# Side chains at the interface of a minibinder and an HTH domain protein

The target is a helix-turn-helix (HTH) domain-containing protein from Bacillaceae, and the sequence here may be just one domain of it. Its binding site is mostly helical, with hydrophobic side chains bordered by charged residues and short stretches of loop.

Target sequence: MSNEKLLEQVAKVSAETAVKTALEYMEQKQLKAQKNRRDMRLRNTKLLLKHYRSFVLHSKDLQIELDELEVPDDVFEEMHSNELVVESIKRSKKRTLAMVKFIDQMLRVYRVLCEESGRDEEVRKYKTIYHLYISQERLSAEEVSERHNIDKRTVYKDVNKAVEVLSSLVFGIDSITMNR

The binder is a 63-residue minibinder that meets this site mainly through the second and third of its three helices.

Starting binder sequence: MDEELFEKLLEHYQRIKEKYGNLPVEELMGDIFRFLNKHGSTSDEFEEYVREFVRFKKAEDAQ

Computed backbone of the complex, before any changes:
Amino acid sequence: MSNEKLLEQVAKVSAETAVKTALEYMEQKQLKAQKNRRDMRLRNTKLLLKHYRSFVLHSKDLQIELDELEVPDDVFEEMHSNELVVESIKRSKKRTLAMVKFIDQMLRVYRVLCEESGRDEEVRKYKTIYHLYISQERLSAEEVSERHNIDKRTVYKDVNKAVEVLSSLVFGIDSITMNR
Amino acid sequence: MDEELFEKLLEHYQRIKEKYGNLPVEELMGDIFRFLNKHGSTSDEFEEYVREFVRFKKAEDAQ
């Protein structure tokens, strides 16, 4: 092999190695970004649940027909932020009511998913979310554990598993498009 | 439940499946909800559509 052909082979291998290394780096960076977005979605879902009753109270006197309520694009973008600001949602009673309507519908979907599973423990997870965060009279985790005859640790495990499903429901197909 | 609307929902789902592949039902339901809300389903009928779609999806995934 001539020196000129050897130099061409070395340059080719070096270029192929550089491309492979760059692709591997980009893949690892993409996986890390996906994990960070997943963690953000879980955190924001839990934050929305924690403030649900506050949203209901803030918007309860609004006299607007529900079919005129759409989640504005800027509210939807706020839901996907790394630092969800509940007060930004509450600056508008209309935005707050739209958020309440959205959360209500996703909770109805979650109930259907749990019921269609055919497993009593899945329905229990829905009831746990409902009593902790949604019902007019809030139950404590202790009260939920007593009502369901389970350990308080199981109540927290049920919440965590429910939040994973609710996060997928809240962010759905848009979470797939936003992973781009 | 309006069968014509449900068939349109399945057509919508088919387009999503062609673009994104076979997604879990919980990842689809946000978009399914928006589709149903946009096409004027009542809240009473909403749950029926969701339940039928979940059953359809479970049957599809079992194949």

All structures and binding changes here come from computer prediction, and none is measured in the lab. Each mutant is compared with the reference, the best design up to that point, and its substitutions are carried forward only if it improves on that design. Substitutions are always in the binder, and every residue mentioned with a number above 63 belongs to the target.

## 1. Arg51Trp

Arg51, on binder helix 3, forms salt bridges with target Glu115 and Glu116 and rests against Val112, close to the like charge of Arg111. Introducing Arg51Trp into the binder lowers its predicted affinity for the target.

Tryptophan touches Val112 and both glutamates but cannot pair with their charges, and binder Arg55 also loses its bridge to Glu116. The lost ion pairs probably outweigh any relief from repulsion.

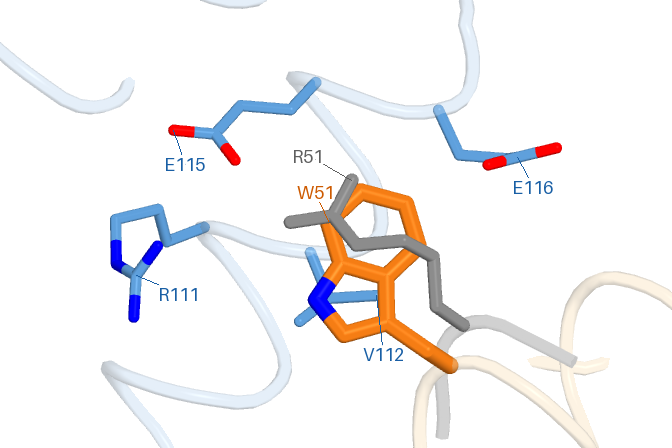
Arg51Trp beside target Arg111, Val112, Glu115 and Glu116, with the old side chain gray, the new one orange and target residues blue. The close-ups each come from a single predicted structure, whose polar contacts are dashed; some don't hold up in repeat predictions, and the text doesn't count them.

## 2. Glu47Lys

Glu47, on helix 3, pairs with target Arg111 and touches Val112, with the negative Glu115 nearby. The computed binding outlook for Glu47Lys is strongly negative.

Lysine keeps only the Val112 contact, and the backbone hydrogen bond from binder Ser43 to target Arg108 disappears. A positive charge is likely unwelcome so near Arg108 and Arg111.

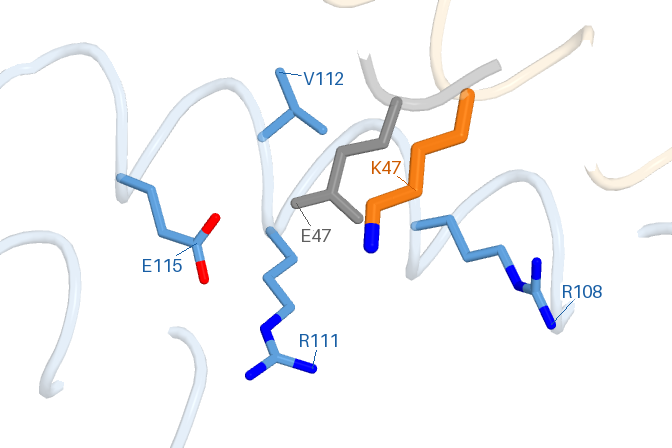
Glu47Lys with target Arg108, Arg111, Val112 and Glu115.

## 3. Glu47Asp and Arg55Glu

Two helix 3 residues change together: Glu47, the partner of target Arg111, and Arg55, the partner of target Glu116. The predicted verdict is severely destabilizing for binding.

The mutant cannot be placed reliably on the target, so its contacts are unknown. Aspartate has a shorter reach, and Glu55 could repel Glu116, but the two effects cannot be separated.

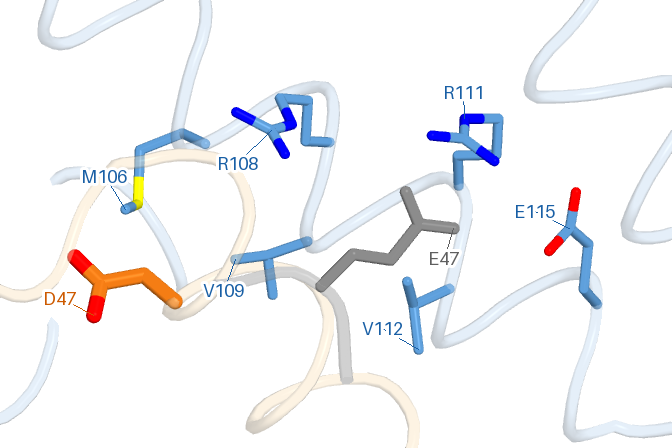
Glu47Asp, overlaid on the reference pose, near target Arg108, Arg111, Val112 and Glu115.

## 4. Asp44Glu and Phe46Gly

On helix 3, Asp44 only grazes target Arg108, while Phe46 lies against Gln105 and Val109. Introducing Asp44Glu and Phe46Gly leaves predicted affinity about where it is.

Neither new residue holds a lasting contact, and Ser43 loses its bond to Arg108. Binder Phe33 now reaches Val109, which may compensate for the missing ring.

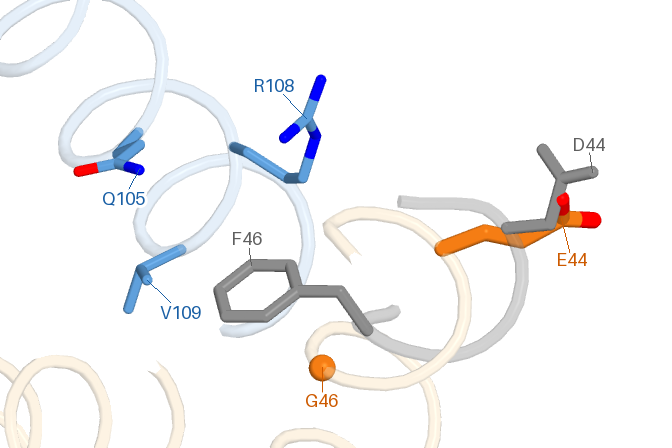
Phe46Gly and Asp44Glu with target Gln105, Arg108 and Val109.

## 5. Glu27Leu and Lys58Met

Glu27, on helix 2, brushes target Ser168, Gly172, Ile173 and Ile176. Lys58, on helix 3, hydrogen-bonds to the backbone of Glu116. For Glu27Leu with Lys58Met, the predicted binding outlook is positive, and this mutant becomes the reference.

Leu27 settles against Ser168 and Met58 against Glu116. Nonpolar side chains cost less to remove from water than charged ones, a plausible source of the gain, though neither substitution can be credited alone.

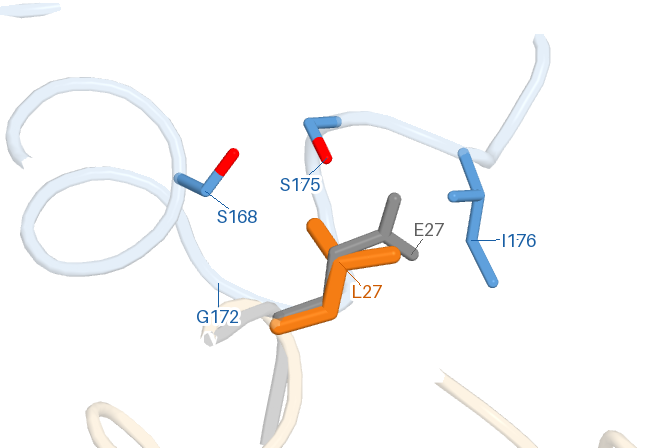
Glu27Leu with target Ser168, Gly172, Ser175 and Ile176.

## 6. Arg51Phe

In the new reference, Arg51 still bridges target Glu115 and Glu116. The computed verdict on Arg51Phe is strongly destabilizing for binding.

Phenylalanine touches only Val112, and Arg55 again lets go of Glu116, although Ser43 gains a backbone hydrogen bond to target Asp67. As with tryptophan, an aromatic ring seems a poor match for this acidic patch.

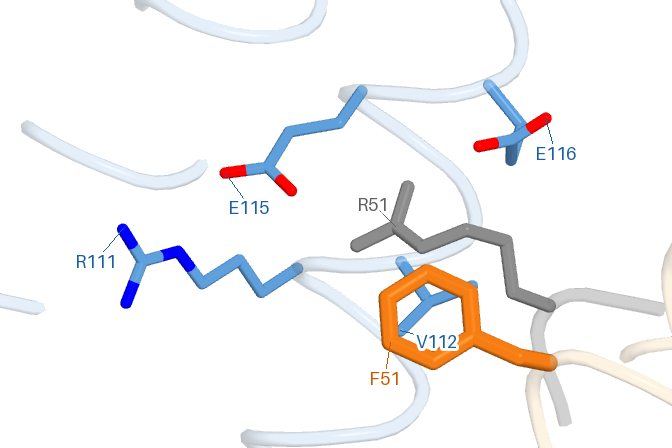
Arg51Phe with target Arg111, Val112, Glu115 and Glu116.

## 7. Thr42Ser

Thr42 sits in the loop before helix 3 and makes no consistent target contact. Introducing Thr42Ser keeps the modelled affinity roughly unchanged.

Serine does not engage the target either. It retains the hydroxyl and drops only a methyl group, so the interface probably has little to respond to.

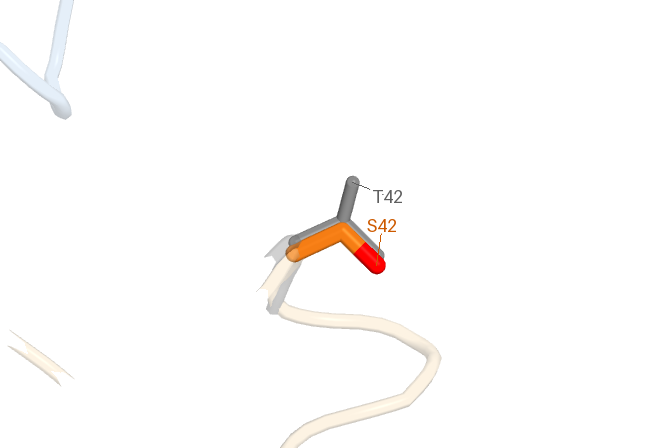
Thr42Ser, with no target residue near enough to draw.

## 8. Glu47Trp

Glu47 now lies against target Arg108 and Val112 while pairing with Arg111. The predicted binding outlook for Glu47Trp is about neutral.

Tryptophan gives up the salt bridge and leans on Arg108 and Val109. Elsewhere, Met58 gains target Ser117, while Phe33, Ser43 and Phe46 shed contacts. The bridge thus appears replaceable, perhaps because a broad, uncharged ring can pack along an arginine without repelling it.

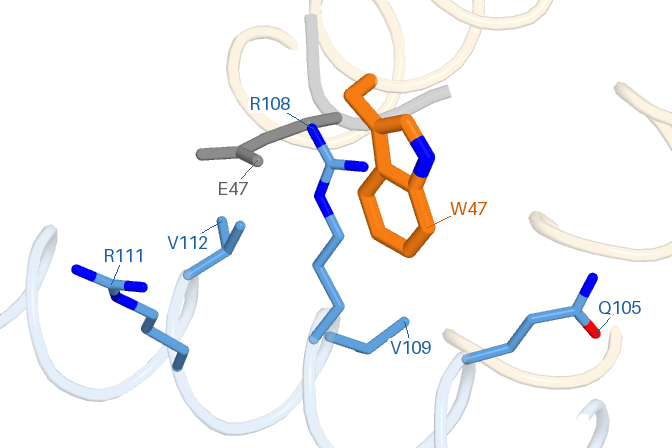
Glu47Trp with target Gln105, Arg108, Val109, Arg111 and Val112.

## 9. Met29Arg

Met29, on helix 2, nestles against the hydrophobic target residues Val109 and Leu169. The verdict on Met29Arg is a predicted destabilization of binding.

Arginine keeps both contacts, adds Phe102 and hydrogen-bonds to the backbone of Leu169 and Val170. However, binder Phe33 loses Phe102 and Met106. Burying a charge and disturbing a neighbor may cost more than the new bonds return.

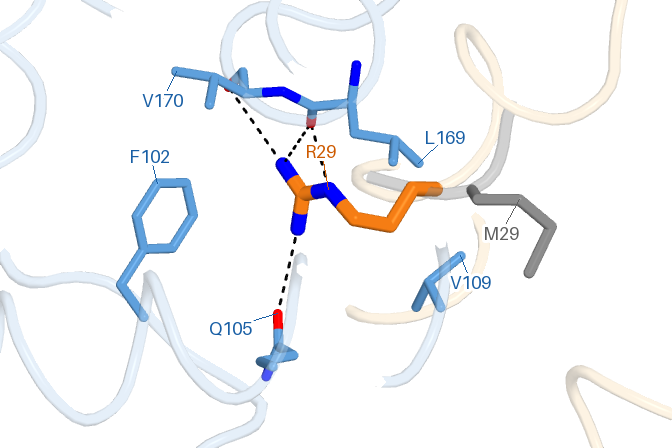
Met29Arg with target Phe102, Gln105, Val109, Leu169 and Val170.

## 10. Tyr20His and Glu47Arg

Tyr20, on helix 1, touches target Ile173, and Glu47 engages Arg108, Arg111 and Val112. Introducing Tyr20His and Glu47Arg sharply lowers predicted affinity.

Histidine preserves the Ile173 contact, whereas Arg47 loses the salt bridge and the packing and sits near the positive Arg108. Repulsion is the likelier cause, by analogy with Glu47Lys, although this pair does not isolate it.

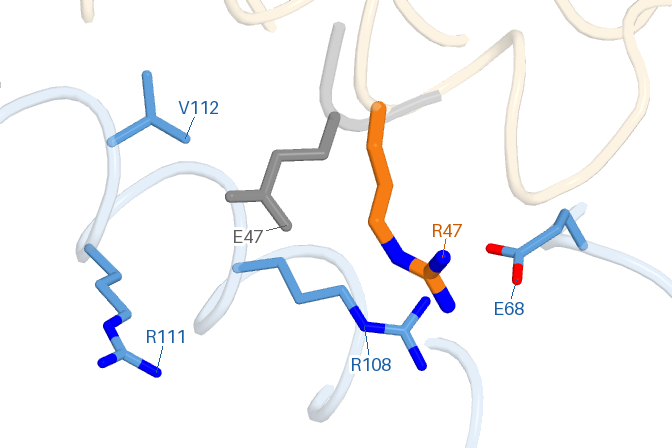
Glu47Arg with target Glu68, Arg108, Arg111 and Val112.

## 11. Asn37Gln

Asn37, on helix 2, just reaches Leu69 and Glu70 in a target loop. The computed binding outlook for Asn37Gln is positive, so it joins Leu27 and Met58 in the reference.

Glutamine lies against Glu70 and Val71 and hydrogen-bonds to the Val71 backbone. Binder Phe33 picks up Val71 as well. The extra methylene probably brings the same amide group within bonding distance of the loop.

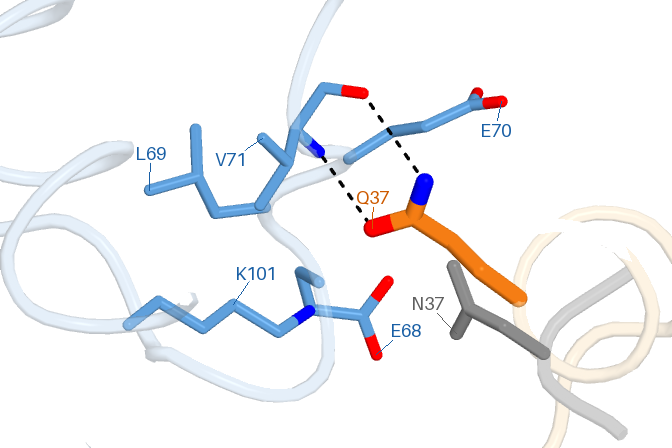
Asn37Gln with target Glu68, Leu69, Glu70, Val71 and Lys101.

## 12. Arg51Met

Arg51 continues to combine packing against target Val112 with salt bridges to Glu115 and Glu116. The modelled verdict on Arg51Met is strongly destabilizing for binding.

Methionine retains only Val112, and Phe33 loses target Val71, Phe76 and Phe102. A long, flexible side chain apparently cannot stand in for arginine without its charged tip.

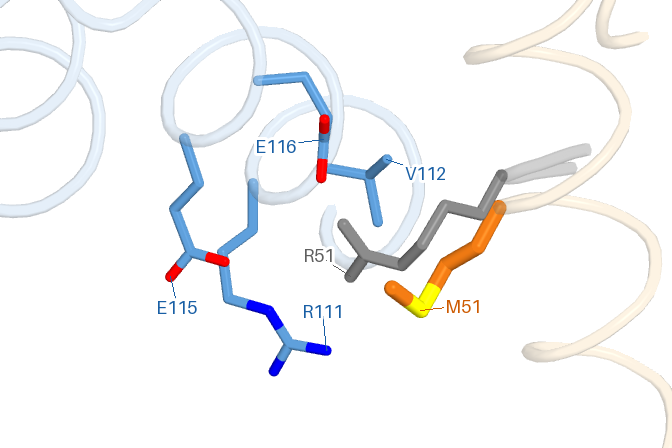
Arg51Met with target Arg111, Val112, Glu115 and Glu116.

## 13. Ser43Lys and Arg51Lys

Ser43, at the start of helix 3, hydrogen-bonds to target Asp67, Gln105 and Arg108, while Arg51 holds the glutamate pair. Introducing Ser43Lys and Arg51Lys greatly reduces predicted affinity.

Lys43 keeps only its backbone bond to Arg108, and Lys51 touches Val112 without forming salt bridges. Positive charge alone may be insufficient at position 51, but the lost serine bonds could also explain the drop.

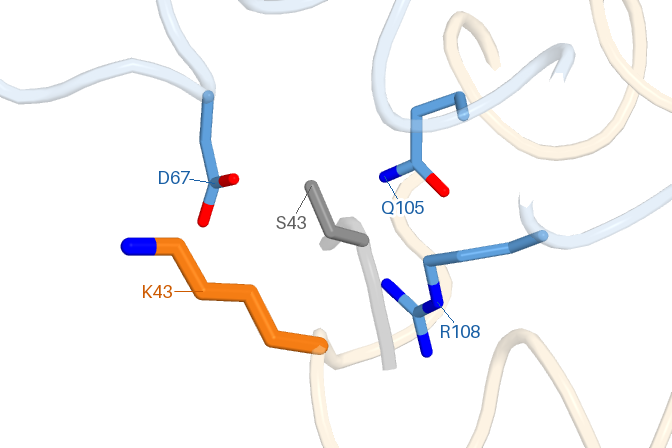
Ser43Lys with target Asp67, Gln105 and Arg108.

## 14. Leu27Tyr

Leu27, on helix 2, contacts target Ser168 and Gly172 and shares a main-chain hydrogen bond with Ile173. The predicted binding outlook for Leu27Tyr is essentially neutral, so leucine stays.

Tyrosine keeps Ser168 and the main-chain bond while trading Gly172 for Ile176. This position seems to accept either an aliphatic or an aromatic side chain.

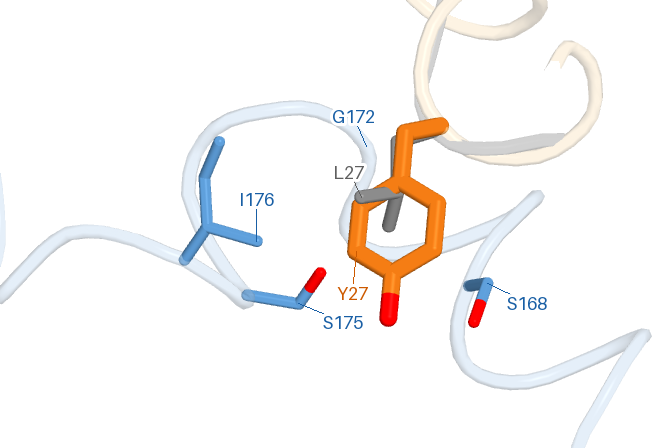
Leu27Tyr with target Ser168, Gly172, Ser175 and Ile176.

## 15. Arg55His

Arg55, on helix 3, lies along target Glu116 and forms a salt bridge with it. The computed verdict on Arg55His is heavily destabilizing for binding.

Histidine still touches Glu116 and hydrogen-bonds to it, but the ion pair is gone, and Phe33 loses Val71, Phe76 and Phe102. Shorter and mostly uncharged at neutral pH, histidine is probably a weaker partner for the glutamate.

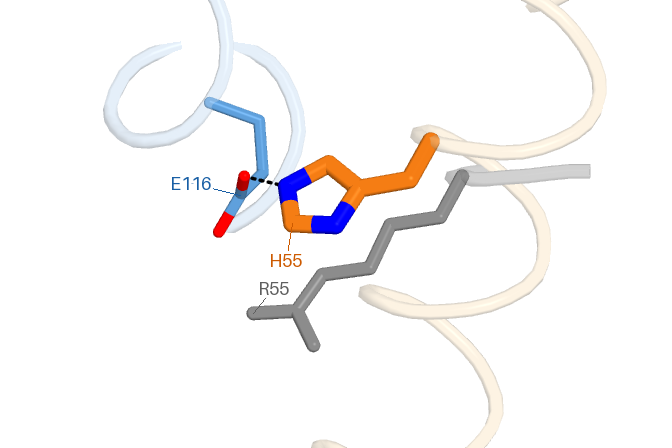
Arg55His with target Glu116.

## 16. Tyr20Asn and Glu26Gln

Tyr20 rests on target Ile173, and Glu26, on helix 2, meets Ser168 and Leu169. Introducing Tyr20Asn and Glu26Gln roughly preserves predicted affinity.

Gln26 keeps the same partners, while both Asn20 and binder Ile16 are now out of contact with Ile173. This suggests that neither the helix 1 contacts nor the charge at position 26 matter much, unless opposing effects cancel.

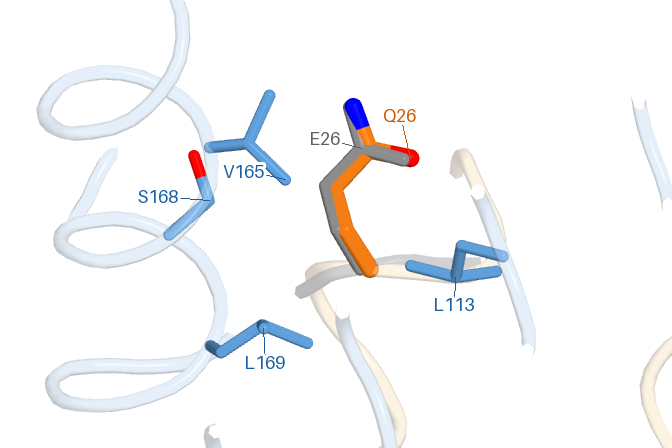
Glu26Gln with target Leu113, Val165, Ser168 and Leu169.

## 17. Lys8Glu

Lys8, on helix 1, has no persistent contact with the target. The modelled binding outlook for Lys8Glu is negative.

Glutamate has none either, although packing shifts along helix 2, where Glu26 and Leu27 both leave target Ser168. The contacts offer no direct explanation for the loss.

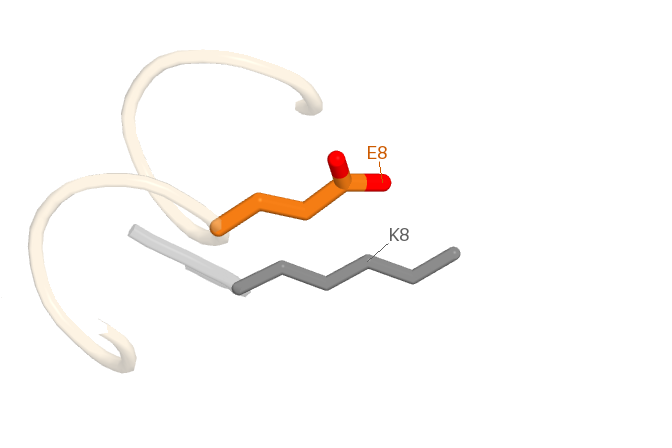
Lys8Glu, with no target residue near enough to draw.

## 18. Gly30Arg

Gly30, on helix 2, has no side chain and only skims target Met106 and Leu169. The predicted verdict on Gly30Arg is stabilizing for binding, and this mutant becomes the reference.

Arginine runs alongside Phe76, Phe102 and Phe171, hydrogen-bonds to the backbone of Val170 and Phe171, and forms a salt bridge with Asp174. It probably fills space that glycine leaves empty, and unlike Arg29 in mutant 9, it finds an acidic partner for its charge.

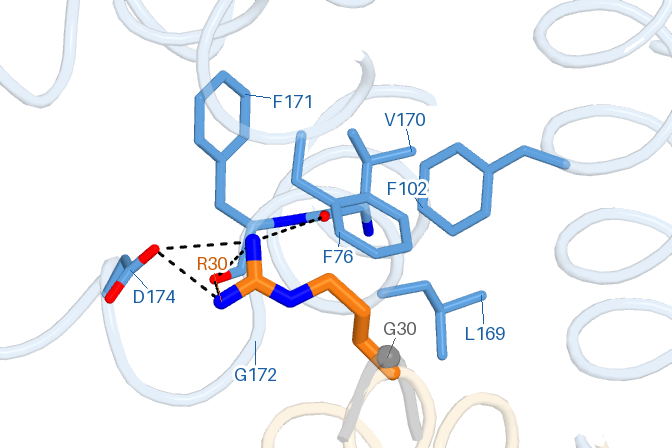
Gly30Arg with target residues including Phe76, Phe102, Val170, Phe171 and Asp174.

## The resulting design

The best design overall is mutant 18, which carries Glu27Leu, Gly30Arg, Asn37Gln and Lys58Met. It is predicted to bind far better than the starting binder, and its interface is modelled with confidence.

Final binder sequence: MDEELFEKLLEHYQRIKEKYGNLPVELLMRDIFRFLQKHGSTSDEFEEYVREFVRFKMAEDAQ

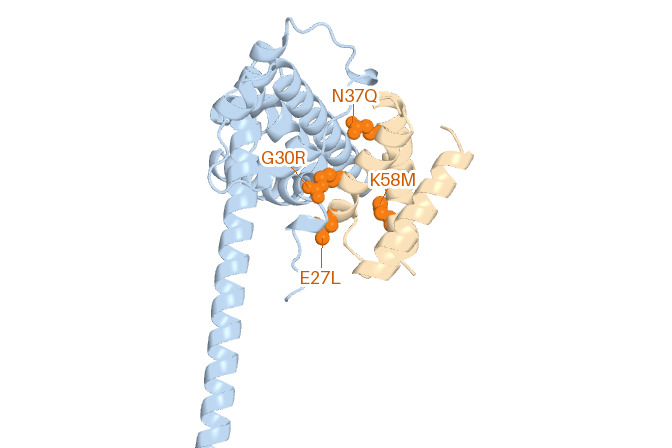
The whole final complex, with the target pale blue, the binder pale orange and side chains that differ from the start as orange spheres.

## What this target wants from a binder

On binder helix 3, the predictions favor arginines at positions 51 and 55, facing target Glu115 and Glu116. Every mutant that replaces either one fares worse. Position 47 faces the basic Arg108 and Arg111 and accepts glutamate or tryptophan. Binder Val50 and Val54, never varied here, cover the hydrophobic strip of Val109, Val112 and Leu113, and Ser43 supplies hydrogen bonds at the start of the helix.

On helix 2, they favor arginine at position 30, reaching past the target's phenylalanines to Asp174, and glutamine at 37, long enough to bond to the Val71 backbone. Methionine suits the nonpolar surroundings of position 29, and Phe33, also never varied, loses contacts in several of the poorer mutants. Leucine at 27 and methionine at 58 on helix 3 are favored as a pair, with tyrosine about as good at 27. Positions 20, 26, 42, 44 and 46 appear more forgiving, though mostly on evidence from paired substitutions.

The predictions argue against a positive charge at position 47, arginine at 29, glutamate at 8, and any exchange that gives up the salt bridges of Arg51 or Arg55.